Designing a nanobody against a Clostridium DUF1659 protein

The target is a DUF1659 domain-containing protein from Clostridium, possibly just one domain of it: MIIDNLKSLSLTIEIENGVNSKGEKIFKKRTFSGIRLDAPYENIYNVADAISEILETETGEFLLNKTISIEKTLDEE

The starting binder is a nanobody, numbered sequentially along its chain: QVKLEESGGGLVQAGRSLRLSCAASEHFSRLNNIGWFRQAPGKERESVAVILLVIDGTSYADSVKGRFTISRDNAKKTLYLQMNSLKPEDTAVYYCAARRIGSDGKLSWGQGTQVTVSS

Structure prediction before any mutation:
């Protein structure tokens, strides 16, 4: 049987960083590492939203990065 | 608003280390986030390192990753910045800033502490 375990959680916020030659908005990424593994998505979203207000700039996506280990169990023997 | 007081700045040779402290007037449980910012002469103020206190997220500017470490002591209501491998480009006034839970999104700022890195 294959199981997984969440090992780490980070939040990346896209922050407006000017426009390209076609007038399209471009974004840079700011990543916050070491997020509590038990943090509810509502708390993560609310914190991310408040950061964009503090920066006084437009934000793009809020991206949640997960690192998950996978392993095979042998307990069925 | 939270009152913030920085200390620990000074003149230091390139390659050496400094540790900055920021004393807060309130417990960190009343803050959304807290961090270090810096402003060099003739440049805009930039974020150096930030803690998202509600979710324990930490972020660094690319220019300081691997050299600077943000940390805190909740009991002492004190934020720290350990600055290793200092470069002349790190010369700036360093500010502590924090946002209270329930505020209108504005940061409260300390008065700043000067860090000067000589070559």
């Amino acid at each position: 049987m294959i199981i997984d375990n969440l090992k780490s959680l980070s939040l990346t916020i896209e922050i407006e960083n000017g426009v390209n030659s076609k007038g399209e908005k471009i974004f840079k990424k700011r990543t916050f590492s070491g997020i509590r593994l038990d943090a509810p998505y509502e708390n993560i979203y609310n914190v991310a939203d408040a950061i964009s207000e503090i920066l006084e700039t437009e934000t793009g996506e809020f991206l949640l990065n997960k690192t998950i280990s996978i392993e095979k169990t042998l307990d069925e023997e | 608003q939270v009152k913030l007081e920085e200390s620990g700045g000074g003149l230091v040779q390139a390659g050496r280390s400094l540790r900055l402290s920021c004393a807060a007037s309130e417990h960190f449980s009343r803050l959304n986030n807290i961090g270090w910012f810096r402003q060099a002469p003739g440049k805009e103020r930039e974020s150096v390192a930030v803690i998202l206190l509600v979710i324990d997220g930490t972020s660094y500017a690319d220019s300081v990753k691997g050299r600077f470490t943000i940390s805190r002591d909740n009991a002492k209501k004190t934020l720290y910045l350990q600055m290793n491998s200092l470069k002349p480009e790190d010369t700036a006034v360093y500010y502590c800033a924090a946002r209270r839970i329930g505020s209108d999104g504005k940061l409260s700022w300390g008065q700043g502490t000067q860090v000067t890195v000589s070559s």

The site on the target spans a strand from Arg30 to Ser33, a loop carrying Ile35 and Arg36, and a helix presenting Val47, Ile51, Glu53 and Ile54. The binder's CDR2 lies along the strand and loop and reaches the helix, which CDR3 also touches. All structures and outcomes here are computed predictions, and real binding may differ. Each candidate is built on the incumbent, the best design so far, and compared with it.

The binder's Leu52 rests against the target's Phe32, Val47 and Ile51, while its Gly105 grazes the target's Ile54. Does Leu52→Ser + Gly105→Ile bring stronger binding? No, predicted binding weakens, and no reliable pose emerges. Serine probably leaves a greasy pocket underfilled, though either substitution could be responsible.

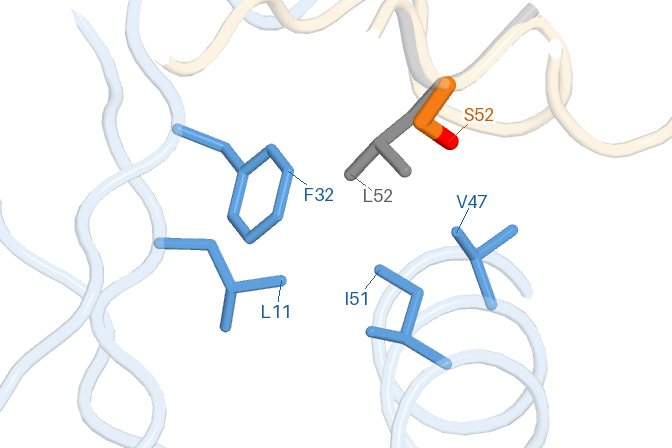
Leu52→Ser is overlaid on the incumbent's pose near target Phe32, Val47 and Ile51, with the old side chain gray, the new one orange and target residues blue. Here and below, any dashes link polar atoms that lie close in one sampled model; a bond that most other predictions lack is treated as absent in the text.

The binder's Ser59 hydrogen-bonds to the target's Arg30 and Thr31 backbone, and nestles against Arg30 and Phe32. Would Ser59→Asn be a step backward? Yes, modelled binding worsens, and the placement becomes uncertain. Asparagine can form hydrogen bonds too, but may be too big for serine's niche.

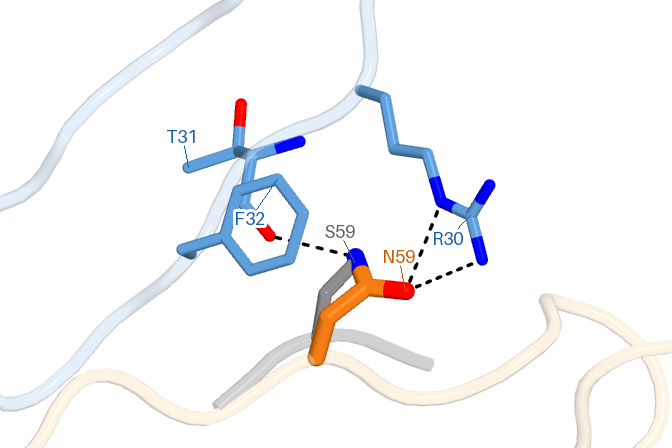
Ser59→Asn is shown beside target Arg30, Thr31 and Phe32.

Like Leu52, the binder's Ile55 makes nonpolar contacts, in its case with target Ile35, Ala39, Asn43, Ile44 and Val47, and it pairs backbones with Arg36. Is Leu52→Phe + Ile55→Met worth it? Probably not: binding is predicted to fall, with no convincing complex. Both replacements are hydrophobic, which suggests that shape matters at one or both positions.

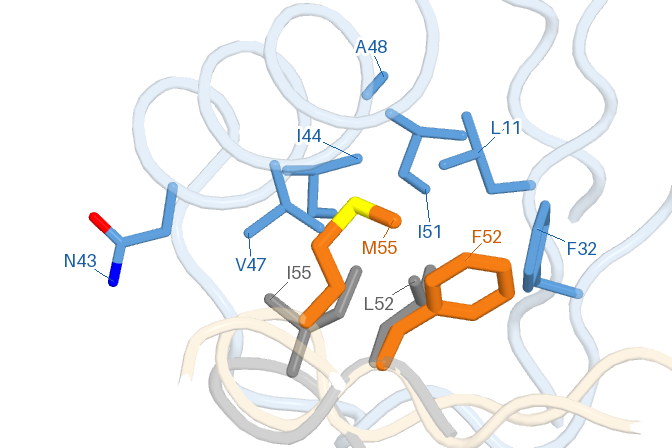
Leu52→Phe + Ile55→Met is overlaid on the incumbent's pose near target Phe32, Ile44, Val47 and Ile51.

The binder's Ser59 faces a positive charge on the target's Arg30. How would binding shift with Ser59→Asp? It is expected to weaken. A salt bridge looks plausible on paper, but no dependable pose appears. Aspartate may be too large, and unlike serine it cannot donate a side-chain hydrogen bond.

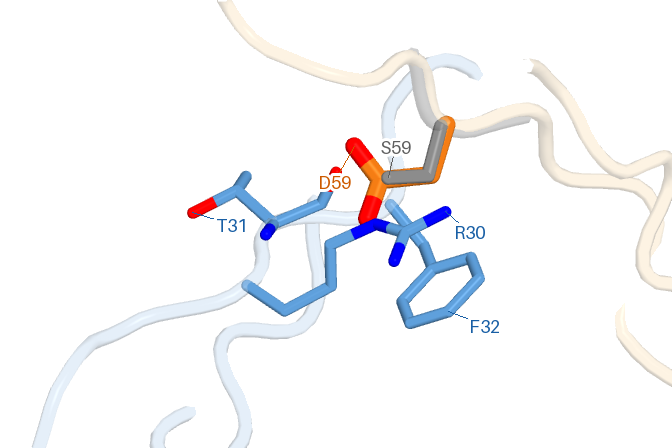
Ser59→Asp is overlaid on the incumbent's pose beside target Arg30, Thr31 and Phe32.

The binder's Val50 leans on the target's Phe32, and its Gly57 brushes target Phe32, Ser33 and Ile35. Does Val50→Lys + Gly57→Val improve or worsen binding? It worsens predicted binding and leaves the docking unresolved. Lysine may bring charge into a nonpolar contact, or valine may crowd the strand.

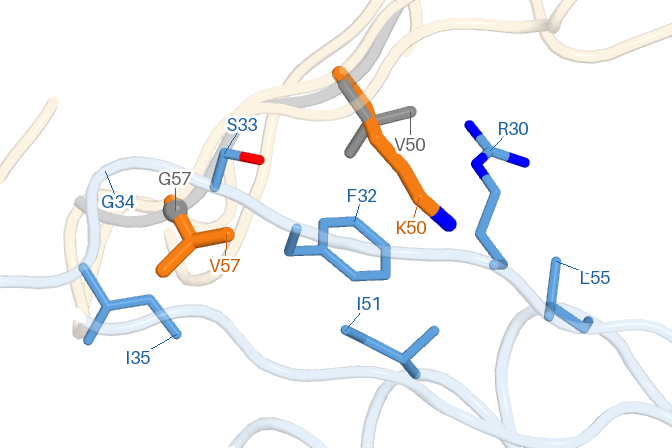
Val50→Lys + Gly57→Val is overlaid on the incumbent's pose near target Phe32, Ser33 and Ile35.

Return to the binder's Leu52, among target Phe32, Val47 and Ile51. Does Leu52→His alone strengthen binding? No, computed binding is weaker, without a trustworthy pose. A flat, polar ring probably cannot reproduce leucine's fit.

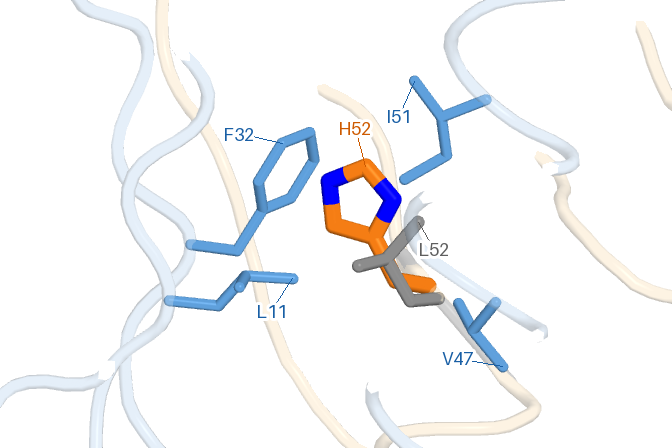
Leu52→His is overlaid on the incumbent's pose among target Leu11, Phe32, Val47 and Ile51.

The binder's Val54 touches the target's Val47 and makes a backbone hydrogen bond to target Arg36, while its Gly57 skims the strand. Would Val54→Arg + Gly57→Asn set the binder back? Yes, predicted binding drops, and no pose is well supported. Arginine may be unwelcome beside a hydrophobic helix, or position 57 may lack room for a side chain.

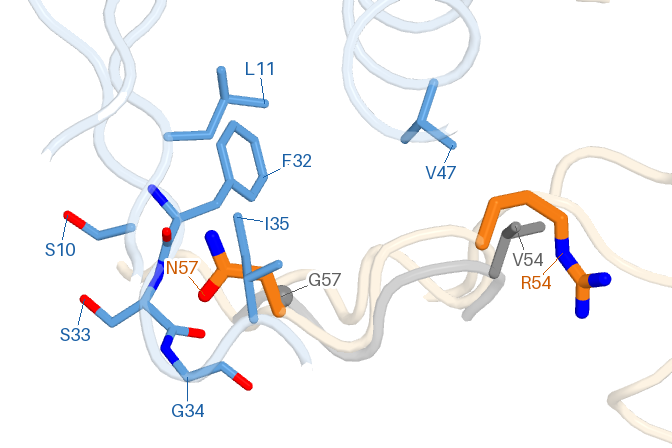
Val54→Arg + Gly57→Asn is overlaid on the incumbent's pose near target Phe32, Gly34, Ile35 and Val47.

The binder's Val50 and Leu52 both contact the target's Phe32. Is Val50→Pro + Leu52→Phe worth making? Probably not, since binding is predicted to decline and the placement is doubtful. Proline could disturb the binder's own strand, and phenylalanine could overfill the pocket.

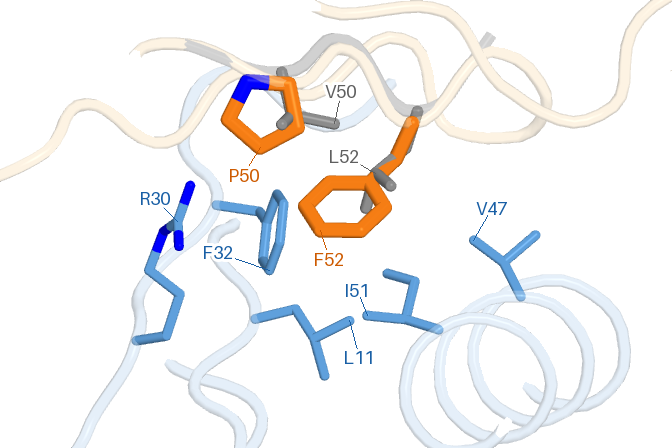
Val50→Pro + Leu52→Phe is overlaid on the incumbent's pose near target Phe32, Val47 and Ile51.

The binder's Thr58 pairs its backbone with the target's Ser33, next to Ser59 and its bonds to target Arg30 and Thr31. What would Thr58→Val + Ser59→Thr do to binding? Modelled binding weakens, with no settled pose. Both changes look mild, and this pair cannot tell us which matters.

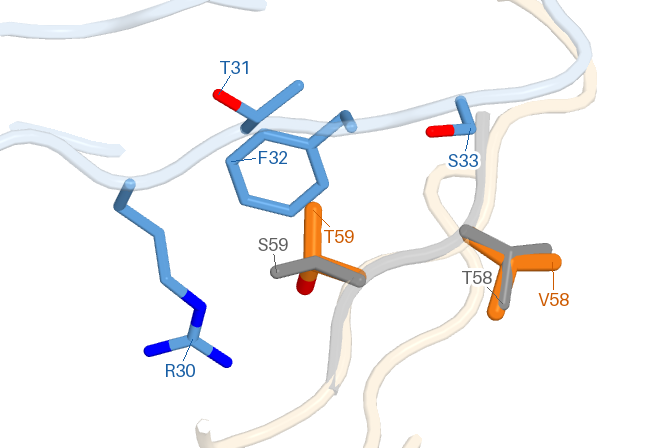
Thr58→Val + Ser59→Thr is overlaid on the incumbent's pose along target Arg30 to Ser33.

Does Ser59→Thr by itself, at the binder's contact with target Arg30, Thr31 and Phe32, help or hurt? It hurts predicted binding, again without a credible pose. The hydroxyl survives, so the added methyl group is the likely problem, and it could explain the previous result too.

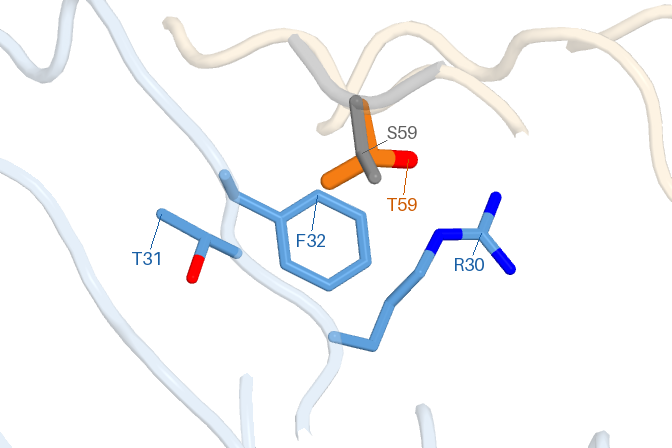
Ser59→Thr is overlaid on the incumbent's pose beside target Arg30, Thr31 and Phe32.

The binder's Leu52 occupies its pocket by target Phe32, while its Arg99 lightly touches target Ala50 and Ile54. Does Leu52→Met + Arg99→Ala yield tighter binding? No, it is predicted to be looser, and the docking is uncertain. Methionine may fit less snugly than branched leucine, but losing the arginine could also matter.

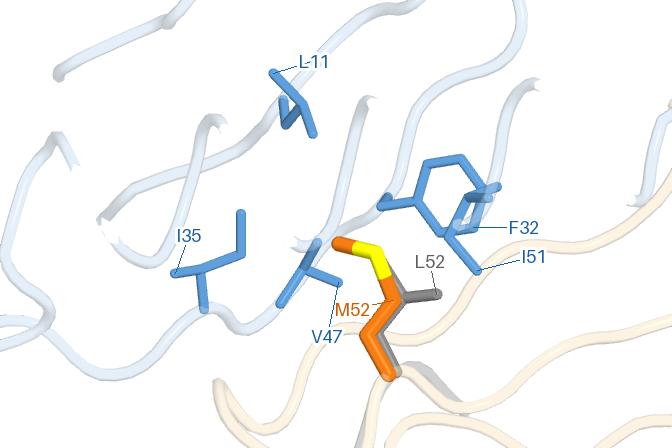
Leu52→Met is shown among target Phe32, Ile35, Val47 and Ile51.

In CDR3, the binder's Leu107 lies against the target's Ile54, which Gly105 only grazes. Would Gly105→Lys + Leu107→Ser be a step backward? No, it is a predicted step forward, and this candidate becomes the incumbent. Ser107 keeps the contact with target Ile54 and hydrogen-bonds to target Glu53 through both backbone and side chain. Lys105 finds no lasting partner on the target. The new bonds are a plausible cause, although neither substitution is tested alone.

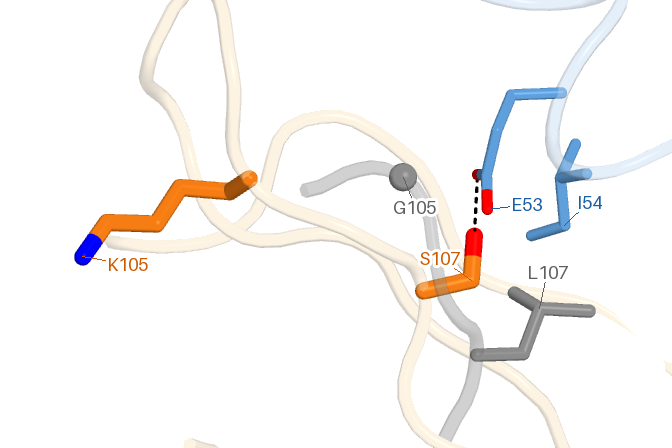
Gly105→Lys + Leu107→Ser is shown with target Glu53 and Ile54.

The binder's Val54 still contacts target Val47 and Arg36, while its Asp56 now only skirts target Ser33 to Arg36. Is Val54→Ile + Asp56→Gly worth it? Probably, yes: a gain in binding is predicted, and both are carried forward. The binder's Ile54 stays on target Val47, though its bond to Arg36 is not seen here. Gly56 remains marginal, but neighbouring Gly57 gains a backbone hydrogen bond with target Gly34. Glycine's flexibility may let the loop settle closer, or the larger isoleucine may contribute.

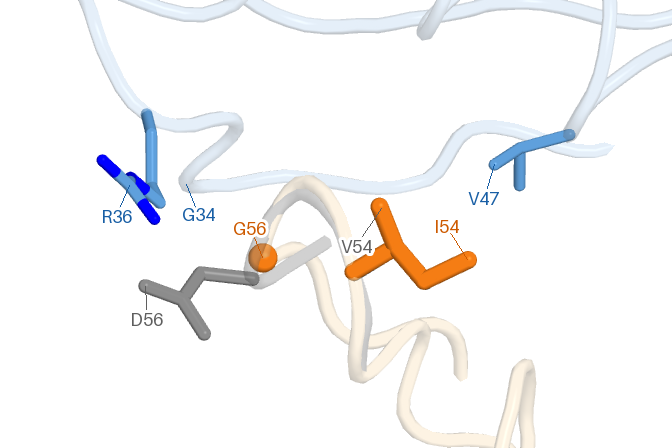
Val54→Ile + Asp56→Gly is shown near target Gly34, Arg36 and Val47.

The binder's Val50 sits against the target's Phe32. How would binding shift with Val50→Ile? It is predicted to strengthen, giving a new incumbent. Ile50 has the same partner, so no new contact explains the gain. One extra carbon may simply fill the space better.

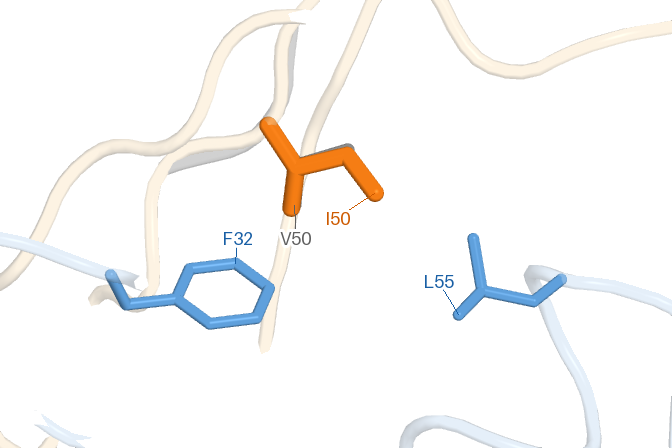
Val50→Ile is shown beside target Phe32 and Leu55.

In this incumbent, the binder's Leu52 still meets target Phe32, Val47 and Ile51. Does Leu52→His now improve or worsen binding? It worsens predicted binding by a large margin, and no reliable pose remains. The gains elsewhere apparently cannot offset a polar ring in this pocket.

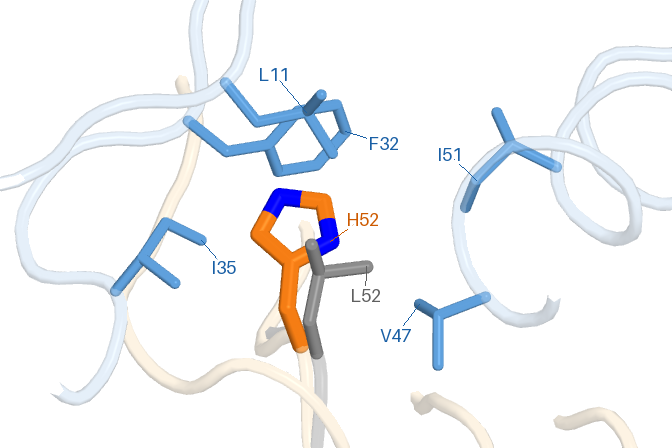
Leu52→His is overlaid on the incumbent's pose among target Phe32, Ile35, Val47 and Ile51.

The binder's Thr58 pairs with target Ser33, and its Ser107 holds target Glu53 and Ile54. Does Thr58→Phe + Ser107→Leu bring stronger binding? No, computed binding weakens. Phe58 keeps the backbone pairing and adds contact with Ser33, while Leu107 touches target Ile54 but loses the bonds to Glu53. The binder's Leu52, Ala97 and Arg99 also lose contacts with target Ile51, Ile54 and Ala50, respectively. This suggests that Ser107 helps seat the binder on the helix, though Phe58 may share the blame.

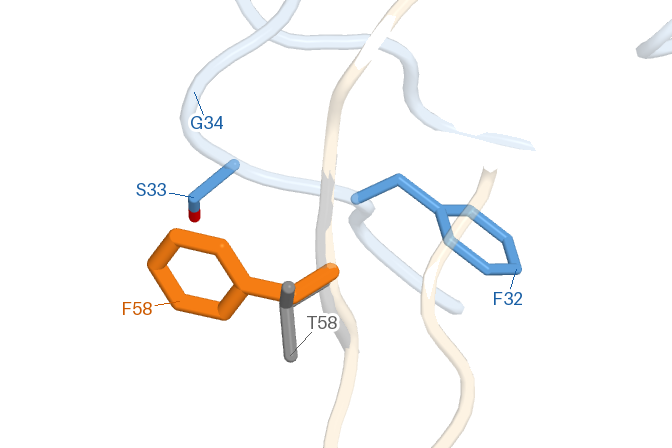
Thr58→Phe is shown beside target Phe32, Ser33 and Gly34.

The binder's Thr58 and Ser59 together grip the target strand from Arg30 to Ser33. Would Thr58→Leu + Ser59→Tyr be a setback? Yes, predicted binding worsens. Leu58 keeps the backbone pairing, and Tyr59 still bonds to target Arg30 and touches Phe32, but the bond to the target's Thr31 backbone disappears. That fits a need for small serine, although the leucine may also count.

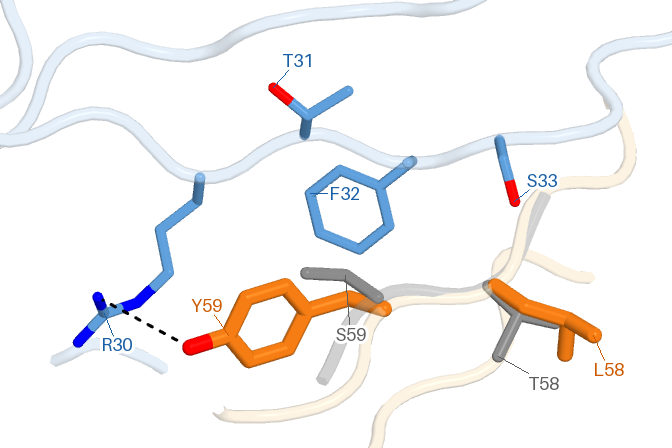
Thr58→Leu + Ser59→Tyr is shown along target Arg30 to Ser33.

The best design overall carries Val50→Ile + Val54→Ile + Asp56→Gly + Gly105→Lys + Leu107→Ser: QVKLEESGGGLVQAGRSLRLSCAASEHFSRLNNIGWFRQAPGKERESVAIILLIIGGTSYADSVKGRFTISRDNAKKTLYLQMNSLKPEDTAVYYCAARRIGSDKKSSWGQGTQVTVSS

It is predicted to bind far better than the start, with moderate confidence in the interface. In this complex the binder's Ile54 does make the backbone bond to target Arg36, and the binder's Arg45 forms a salt bridge with target Glu56.

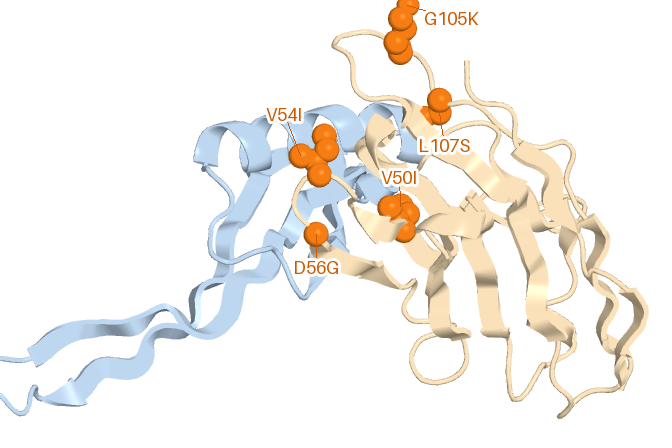
The final complex shows the target in pale blue, the binder in pale orange and the side chains that differ from the start as orange spheres.

What, then, does this target want? The predictions favor branched aliphatic side chains at binder positions 50, 52, 54 and 55, covering target Phe32, Ile35, Val47 and Ile51, with leucine at 52 and isoleucine at the others. Along the target's strand and loop they favor backbone pairing through the binder's Ile55, Gly57 and Thr58, and a small Ser59 bonding to target Arg30 and Thr31. They also favor the binder's Ser107 as a partner for target Glu53 and a flexible Gly56, although each arrives with a second substitution.

The predictions argue most directly against histidine at binder position 52 and anything larger than serine at 59. More tentatively, because the evidence comes from paired substitutions, they discourage other replacements for Leu52, charge at 50 or 54, proline at 50, a side chain at 57 and bulk at 58.